# Building an Interface on a DUF1642 Domain-Containing Protein

The target is a DUF1642 domain-containing protein from Bacteria.

Target sequence: MKVKIAQIADALQMQIDESSAYLNTADGEVYIVSNEELSAAEEGEPPIEDFPEWQQEAVKIAQQIINDDHYIALPTKYDIHEYAIMEEFCDSVADQKVSDALQIAIQGKGAFRRFKDACHRFEISDQWYSYQTEALKEIAVSWCQENDLEYEV

Starting binder sequence: DDDDEDEELTELIRRLLLILQRLKLAYSRKERAAEAKADENDEEAEEKIEEYAEIREDLKDLFEFLLFYLEGGGSGGPYDFAEFFRRQRRRRRR

This is the structural model for those sequences.
């Protein structure tokens, strides 16, 4: 089994506080489960049939995550230091006026929202997404190495 | 009353974000599978690569817009969902 770096990076890019991502080392695929679904699996209630049909498969996967040894948690957004990636991007922007504005936008509470707003206004969202994607792929490679996982780019 | 409605909308959007996460991963898998078949000279697979990639990017754009909405950008904010989405599609086609 070889891990697809692009799949790991995709999962890292879309993280929210309400869900977690896991690699199943048996099939090499990433699965997303919510905190609600994991809690249900850990506590044993509510039972799967009480969930809406669209969630029932995810609760089954959450039960497997709790009970089986072949799932490995992906890095969380706190493990990947998202703010540092954003800050490094702001420094890398060639137009000094844009870079200065971005660096101001990332100060204090609400930094990610203001940063993304500024990227849209300056029409550099594509540059940010490319930068972020490359940084996340590097993190995915390091994560695979730390977990002794074979991977492909 | 307004607080209750905002909380219900927020919860629906969080559920939609979860669904979008799962859908994006599913289409990423379809894209990779199609890429493997295209390497074996399967012409139908080559057409599907572009289809799946476009769907994957649309799902990403929608996910990010809804996340912006939850973070306080939606109500009375400067973000026009339709304009945001059209702008992202234009940039991908450049």
């Amino acid at each position: 089994m070889k891990v697809k770096i692009a799949q790991i990076a995709d999962a890292l890019q879309m993280q929210i506080d309400e869900s977690s991502a896991y690699l199943n080392t048996a099939d090499g695929e990433v699965y997303i489960v919510s905190n609600e679904e994991l809690s249900a699996a850990e506590e044993g209630e509510p039972p799967i049939e009480d969930f809406p049909e669209w969630q029932q498969e995810a609760v089954k996967i959450a039960q497997q995550i709790i009970n089986d040894d072949h799932y490995i948690a992906l890095p969380t957004k706190y493990d990947i230091h998202e703010y540092a990636i954003m800050e490094e991007f702001c420094d890398s922007v060639a137009d000094q006026k844009v870079s200065d504005a971005l660096q101001i936008a990332i100060q204090g509470k609400g930094a990610f929202r203001r940063f993304k707003d500024a990227c849209h206004r300056f029409e550099i969202s594509d540059q940010w997404y490319s930068y972020q994607t490359e940084a996340l792929k590097e993190i995915a490679v390091s994560w695979c190495q730390e977990n002794d996982l074979e991977y492909e780019v | 009353d307004d607080d209750d409605e905002d909380e219900e909308l927020t919860e629906l959007i969080r559920r939609l974000l979860l669904i979008l996460q799962r859908l994006k991963l599913a289409y990423s898998r379809k894209e990779r599978a199609a890429e493997a078949k295209a390497d074996e000279n399967d012409e139908e697979a080559e057409e599907k690569i572009e289809e799946y990639a476009e769907i994957r990017e649309d799902l990403k754009d929608l996910f990010e817009f809804l996340l912006f909405y939850l973070e306080g950008g939606g109500s009375g904010g400067p973000y026009d969902f339709a304009e945001f989405f059209r702008r992202q599609r234009r940039r991908r086609r450049r």

Every structure here, and every effect on binding, was computed by a model; nothing was measured in an experiment.

## Helix 1 and helix 2 beside Gln13 and Met14

The first step made three edits to the binder: Lys24 to Met on helix 1, and Lys60 to Leu and Phe68 to Met on helix 2. Lys24 had paired its charge with the target's Asp10 and rested against target Met14. Lys60 had only grazed target Gln13, and Phe68 had sat against target Lys116. The result ranked higher than the starting design, so all three edits were carried forward as the current lead. Met24 lost the salt bridge but stayed on Met14, Leu60 settled against Gln13, and Met68 covered Arg113 and Lys116 while its backbone hydrogen-bonded to Arg113. The added nonpolar contact may have outweighed the lost charge pair, though this step cannot separate the three edits.

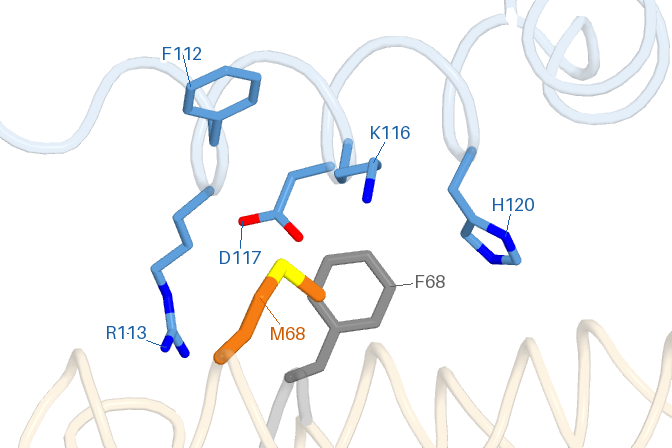
Phe68 to Met, with the old side chain in gray, the new one in orange and target residues Arg113, Lys116 and His120 among those in blue. In every panel, a dashed line is a polar contact in that particular model; a bond that most other predictions lack is treated as absent in the text.

## Helix 1 along Ser34 and Trp54

This step combined Leu18 to Gly and Gln21 to Arg on helix 1 with Glu83 to Arg on helix 3. Leu18 had packed against target Ser34 and Trp54. Gln21 had hydrogen-bonded to target Ser19 and to the backbone of Met14, while also covering Met14, Ile16 and Ile32. Glu83 had lightly touched target His120. The variant ranked far lower, and the current lead stood. Gly18 kept only a faint touch on Ile16. Arg21 held its hydrogen bonds and added one to the backbone of Ala11, but left Ile16; Arg83 still just touched His120. Losing the whole side chain at 18 probably hurt, but the edits came together.

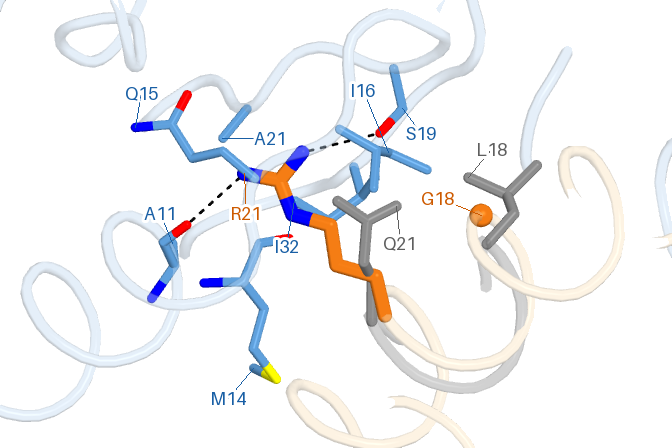
Gln21 to Arg and Leu18 to Gly, shown with target residues including Met14, Ile16, Ser19 and Ile32.

Position 18 was edited once more, this time Leu18 to Phe, along with Tyr69 to Trp on helix 2 and Glu83 to Ala on helix 3. Tyr69 had only brushed target Arg113. The design ranked about level with the current lead, which was kept. Phe18 left Trp54 and lay against Ile16, Glu18, Ser19 and Ser34. Trp69 found no steady contact, and Ala83 still grazed His120. The site may have tolerated the change because Phe, like Leu, is nonpolar.

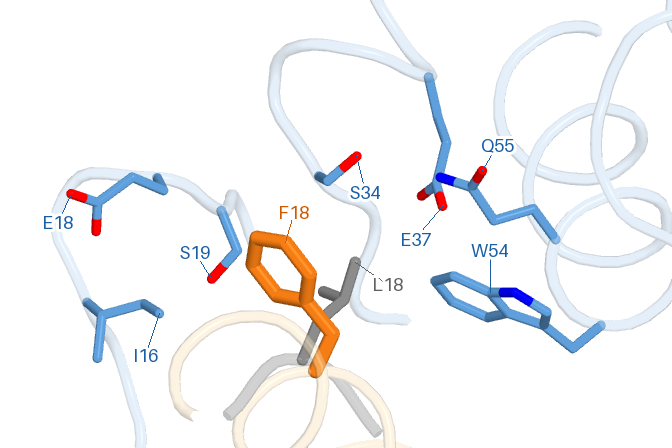
Leu18 to Phe, with target residues including Ile16, Ser34 and Trp54.

Another step changed Ile19 to Thr and Arg32 to Lys on helix 1, and Arg94 to Gln in the C-terminal loop. Ile19 had packed against target Trp54. Arg32 had rested on target Lys4 and Gln7 and formed a salt bridge with Asp10, whereas Arg94 had touched nothing steadily. Again the ranking was about level, and the current lead did not change. Thr19 lost Trp54, and Gln94 stayed free. Lys32 moved its salt bridge to Glu29 and hydrogen-bonded to the backbone of Lys2. Keeping a positive charge at 32 may have limited the cost.

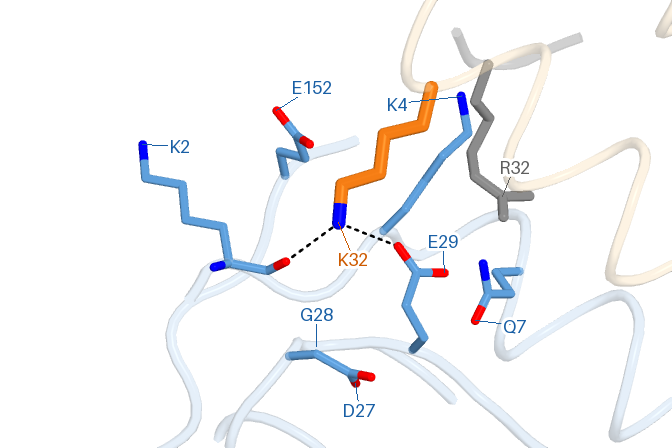
Arg32 to Lys, with target residues including Lys2, Lys4, Gln7 and Glu29.

## Position 25 and the acid on helix 2

Leu25 to Thr on helix 1 was paired with Glu64 to Trp on helix 2. Leu25 had lain against target Ala11, Met14, Val30 and Ile32. Glu64 had formed a salt bridge with target Lys116 and a hydrogen bond with Tyr129. This version ranked lower and was set aside. Thr25 made only light contact with Met14, Val30 and Ile32, and Trp64 merely skimmed Gln13, Lys116, Tyr129 and Gln132. Thr is smaller and more polar than Leu, a likely handicap in this nonpolar pocket, though Trp64 may share the blame.

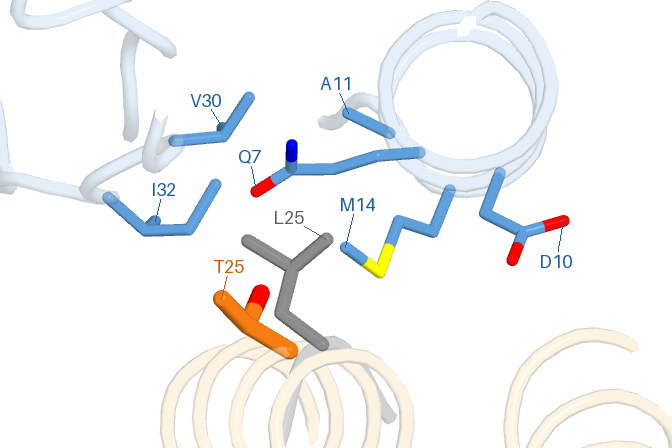
Leu25 to Thr, with target residues including Ala11, Met14, Val30 and Ile32.

## Leu18 and its neighbors on helix 1

Leu18 to Ile came with Gly72 to Ser on helix 2. Leu18 still faced target Ser34 and Trp54 in the current lead, and Gly72 only grazed target Arg113. The pair ranked about level, so the lead was retained. Ile18 touched Ile16, Glu18, Ser19 and Ser34 lightly and no longer reached Trp54; Ser72 behaved as Gly72 had. Ile matches Leu in size and nonpolar character, which may explain the small effect.

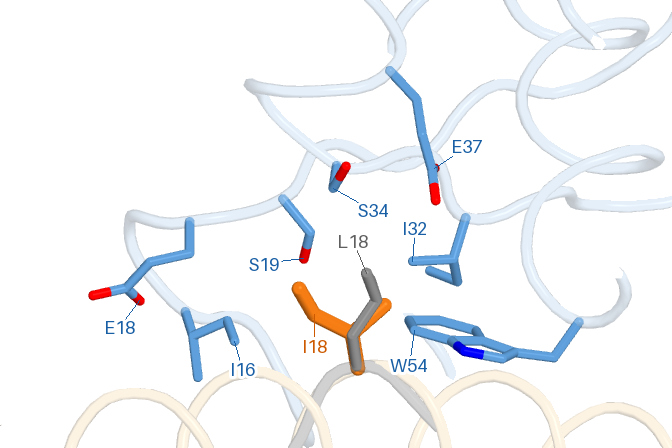
Leu18 to Ile, with target residues including Ile16, Ser34 and Trp54.

A triple edit on helix 1 followed: Leu18 to Lys, Arg22 to Ile and Arg32 to Ser. Arg22 had formed a salt bridge with target Glu37 and a hydrogen bond to the backbone of Ile32, while Arg32 had paired with Asp10 and rested on Lys4 and Gln7. The variant ranked lower, leaving the current lead in place. Lys18 gained a salt bridge with Glu36 and kept Trp54. Ile22 leaned on Trp54 instead of its former partners, and Ser32 kept only Lys4. Neither Ile nor Ser can replace arginine's positive charge beside the target's acids, which probably mattered.

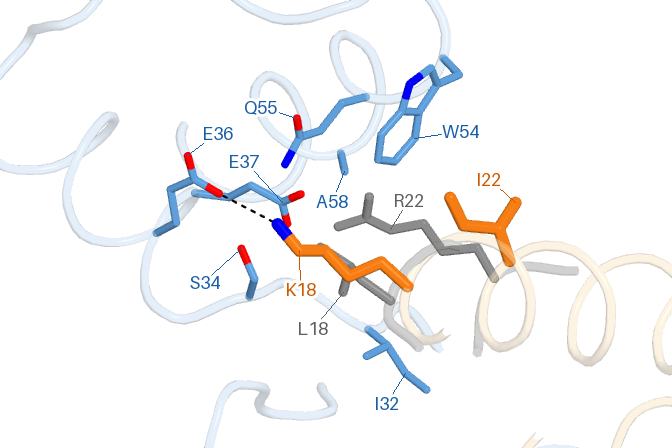
Leu18 to Lys and Arg22 to Ile, with target residues including Glu36, Glu37 and Trp54.

Leu18 to Ile then returned with Gln21 to Tyr, also on helix 1, and Asp61 to Leu on helix 2. Gln21 still held its hydrogen bonds to Ser19 and the Met14 backbone, and Asp61 grazed target Tyr129. The combination ranked lower and was not adopted. The binder shifted on the target. Ile18 met Ile16 and Ser19, Tyr21 kept Met14 and Ile32 but neither hydrogen bond, and Leu61 touched nothing steadily. The lost polar contacts at 21 may have contributed, but the shift clouds any single cause.

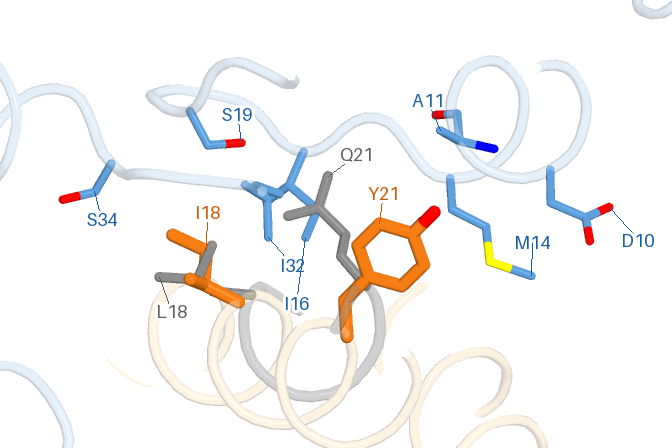
Gln21 to Tyr and Leu18 to Ile, with target residues including Met14, Ile16, Ser19 and Ile32.

## Charges at the Glu18 and Glu37 edge

Arg14 to Tyr and Gln21 to Lys, on helix 1, were tried with Arg87 to Phe on helix 3. Arg14 had formed a salt bridge with target Glu18 and packed against it; Arg87 had rested on target His120. The outcome ranked far lower, and the current lead was unchanged. Tyr14 covered Ile16 and Glu18 without a salt bridge. Lys21 hydrogen-bonded to the backbones of Ala11 and Met14 but lost Ser19 and Ile16, while Phe87 reached His120 and Ser125. Tyr's lack of positive charge opposite Glu18 is one plausible cost among three edits.

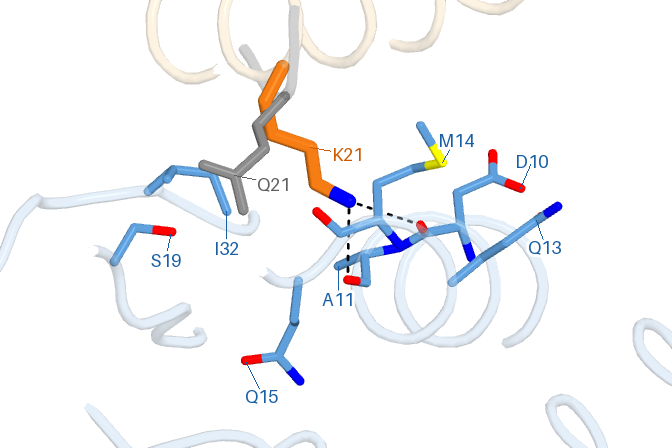
Gln21 to Lys, with target residues including Ala11, Met14, Ser19 and Ile32.

Arg14 to Asp and Arg22 to Met on helix 1 were joined by Met68 to Trp on helix 2. In the current lead, these residues engaged target Glu18, Glu37 with the Ile32 backbone, and Arg113 with Lys116, respectively. The design ranked far lower and went no further. Asp14 sat near Glu18 with the same charge, Met22 moved onto Trp54, and Trp68 kept Arg113 but lost Lys116 and the backbone hydrogen bond. Repulsion between Asp14 and Glu18 likely contributed.

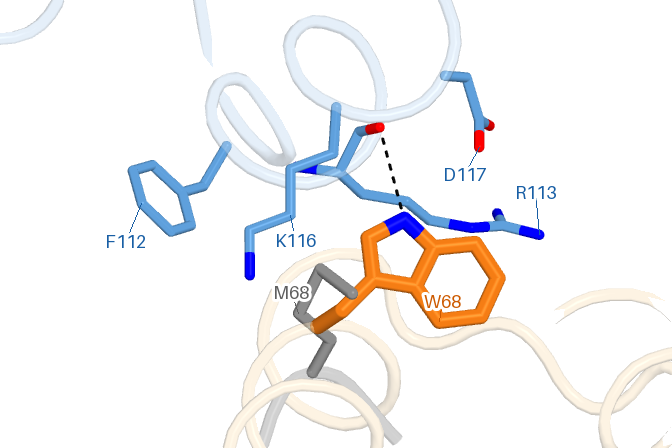
Met68 to Trp, with target residues Phe112, Arg113, Lys116 and Asp117.

## Helix 2 from Ile16 to Tyr129

Leu17 to Lys on helix 1 was combined with Glu64 to Val on helix 2. Leu17 had lightly touched target Ile16, and Glu64 had engaged target Lys116 and Tyr129. This pair ranked far lower, so the current lead remained. Lys17 lay against Ile16 and Val64 against Tyr129, but the binder shifted, and Arg14 lost its salt bridge with Glu18. Val cannot pair with Lys116, a possible part of the loss, though the shift leaves the cause unclear.

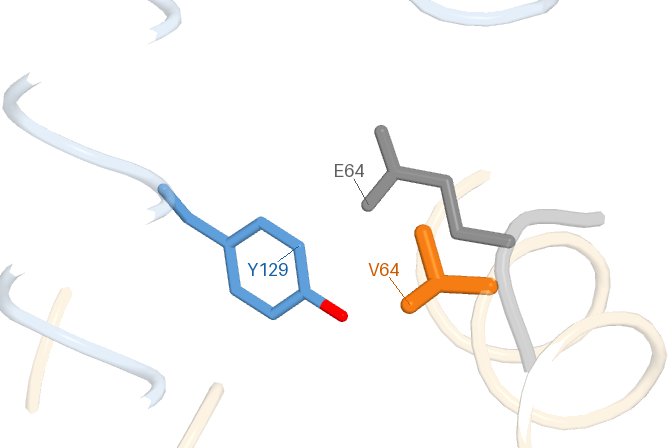
Glu64 to Val, with the old binder laid onto the new pose and target residue Tyr129 drawn.

Phe63 to Tyr on helix 2, Ser75 to His in the following loop and Arg87 to Lys on helix 3 made up another step. Phe63 had packed against target Met14 and Ile16, Ser75 had no steady contact, and Arg87 had rested on His120. The result ranked lower, and none of the edits was kept. Tyr63 hydrogen-bonded to the Met14 backbone and still covered Met14, but left Ile16. His75 remained free and Lys87 lost His120. Tyr's added polarity may suit this nonpolar patch less well than Phe.

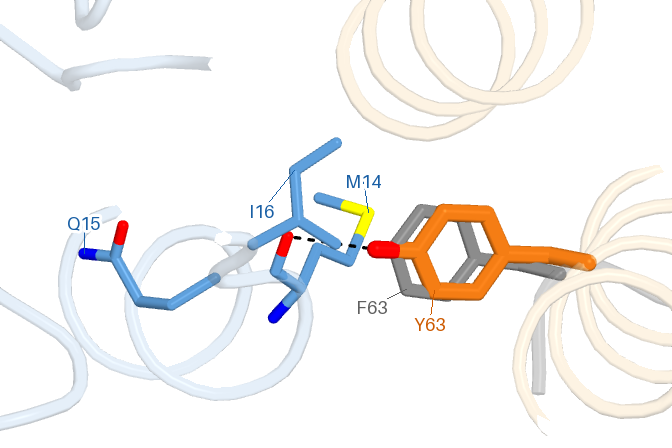
Phe63 to Tyr, with target residues Met14, Gln15 and Ile16.

## Position 25 and the loop after helix 2

Leu25 to Ile on helix 1 was paired with Gly76 to Leu in the loop. Leu25 had lain against target Ala11, Met14, Val30 and Ile32, and Gly76 had touched nothing steadily. The design ranked higher, and both edits joined the current lead. Ile25 held the same four contacts, while Leu76 only grazed Arg113. Elsewhere, binder Ser28 and Arg56 came to rest on Asp10, and Tyr79 on His120, but Glu64 lost its salt bridge with Lys116. Ile preserved the nonpolar fit, yet the contacts do not fully explain the gain.

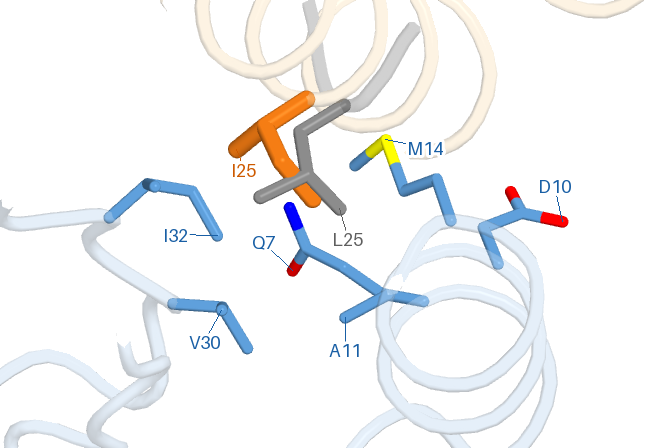
Leu25 to Ile, with target residues including Ala11, Met14, Val30 and Ile32.

## Asp10, Ile16 and the helix 3 side

Ser28 to Thr on helix 1, Leu67 to Val on helix 2 and Arg87 to Trp on helix 3 were edited together. Ser28 had hydrogen-bonded to and packed against target Asp10, Leu67 had covered target Ile16, and Arg87 now rested on target Tyr129. The variant ranked far lower than the current lead, which stayed. Thr28 kept the hydrogen bond but leaned on Gln7, Val67 only skimmed Ile16, and Trp87 lost steady contact. Val is smaller than Leu, which may have weakened the nonpolar cover.

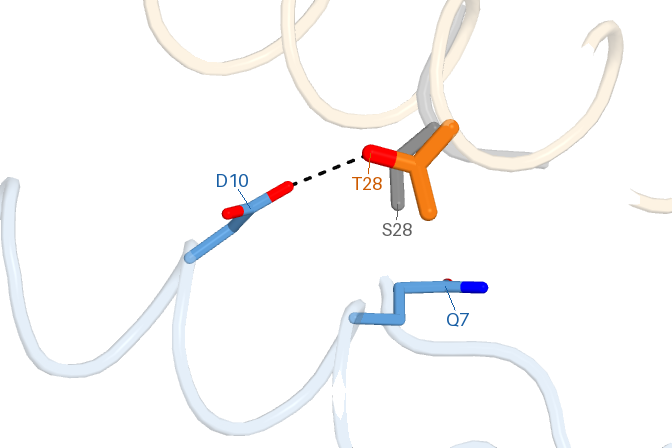
Ser28 to Thr, with target residues Gln7 and Asp10.

Gln21 to Leu on helix 1 was tested with Leu60 to Met on helix 2. Gln21 retained its contacts with target Met14, Ile16, Ser19 and Ile32, and Leu60 packed against Gln13. The pair ranked far lower and was dropped. Leu21 kept Met14 and Ile32 but lost Ile16 and both hydrogen bonds, while Met60 just touched Met14. The Leu side chain cannot hydrogen-bond, a probable cost here, though Met60 may also have hurt.

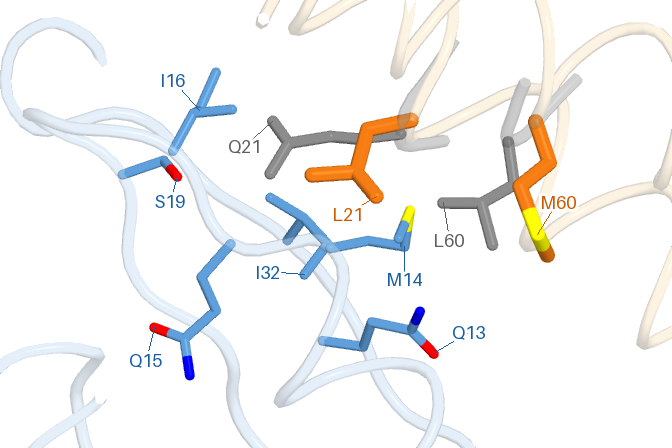
Gln21 to Leu and Leu60 to Met, with target residues including Gln13, Met14, Ser19 and Ile32.

Leu60 to His on helix 2 was joined by Tyr79 to Gln in the loop before helix 3. Tyr79 had packed against target Asp117, His120 and Arg121. The design ranked lower, and the current lead held. His60 only grazed Gln13 and Tyr129, and Gln79 had no steady contact. Gln lacks Tyr's aromatic ring, a likely reason for the lost cover at 79.

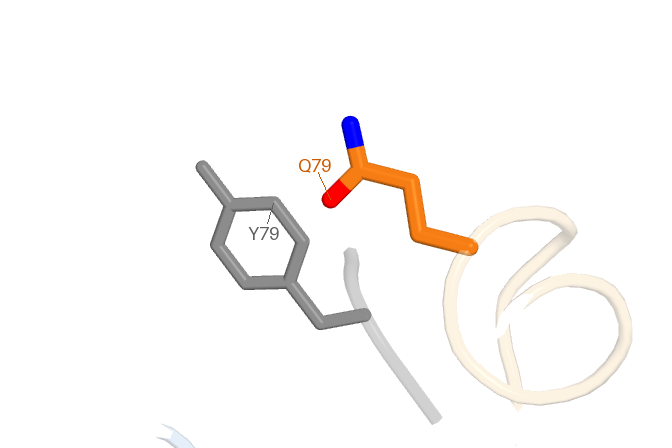
Tyr79 to Gln, with the old binder laid onto the new pose and no target residue close enough to be drawn.

Ser28 to Thr on helix 1 came with Arg56 to Ile and Leu67 to Lys on helix 2. Ser28 and Arg56 had both engaged target Asp10, Arg56 through a salt bridge, and Leu67 had covered Ile16. The trio ranked far lower and was rejected. Thr28 barely met Gln7, Ile56 touched nothing steadily, and Lys67 hydrogen-bonded to the Gln15 backbone but left Ile16. Uncharged Ile cannot pair with Asp10, a plausible part of the loss.

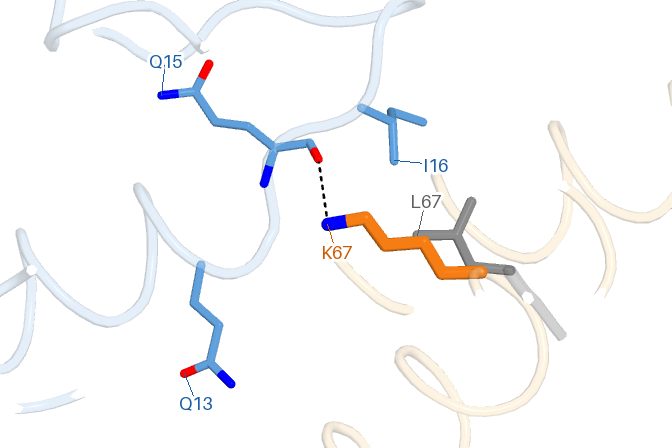
Leu67 to Lys, with target residues Gln13, Gln15 and Ile16.

## The assembled interface

The overall best was therefore the lead carrying Lys24 to Met, Leu25 to Ile, Lys60 to Leu, Phe68 to Met and Gly76 to Leu. It ranked far higher than the starting design, with a confidently predicted interface.

Final binder sequence: DDDDEDEELTELIRRLLLILQRLMIAYSRKERAAEAKADENDEEAEEKIEEYAEIREDLLDLFEFLLMYLEGGGSLGPYDFAEFFRRQRRRRRR

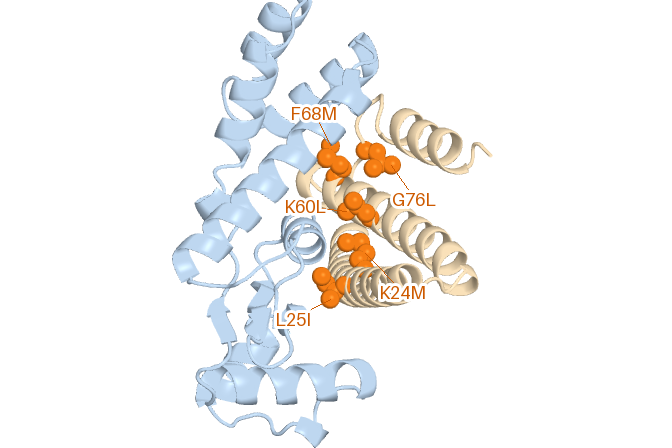
The whole final complex, with the target in pale blue, the binder in pale orange and the side chains that differ from the start as orange spheres.

## What this target wants from a binder

The predictions favor a nonpolar core around target Met14, Ile16 and Ile32. Binder positions 24, 25, 60, 63 and 67 supply it with Met, Ile, Leu, Phe and Leu. Polar replacements at 25, 60, 63 and 67 all appeared in lower-ranked designs, though always beside other edits. Position 18 is more forgiving: Phe and Ile each appeared in a design that held level, while designs with Gly or Lys there ranked lower.

Around that core, the predictions favor arginine at 14, 22 and 56, facing Glu18, Glu37 and Asp10. Position 32 also seems to want a positive charge, since Lys held level there. Gln21 deserves particular care: Arg, Tyr, Lys and Leu all accompanied lower rankings, and none kept its full set of contacts. Ser28 beside Asp10 and Tyr79 beside His120 also look worth keeping.

The patterns to avoid are an acid facing Glu18, uncharged side chains opposite the target's acids, and polar groups in the Met14 and Ile16 patch. Because every step combined edits, these are leanings rather than isolated effects.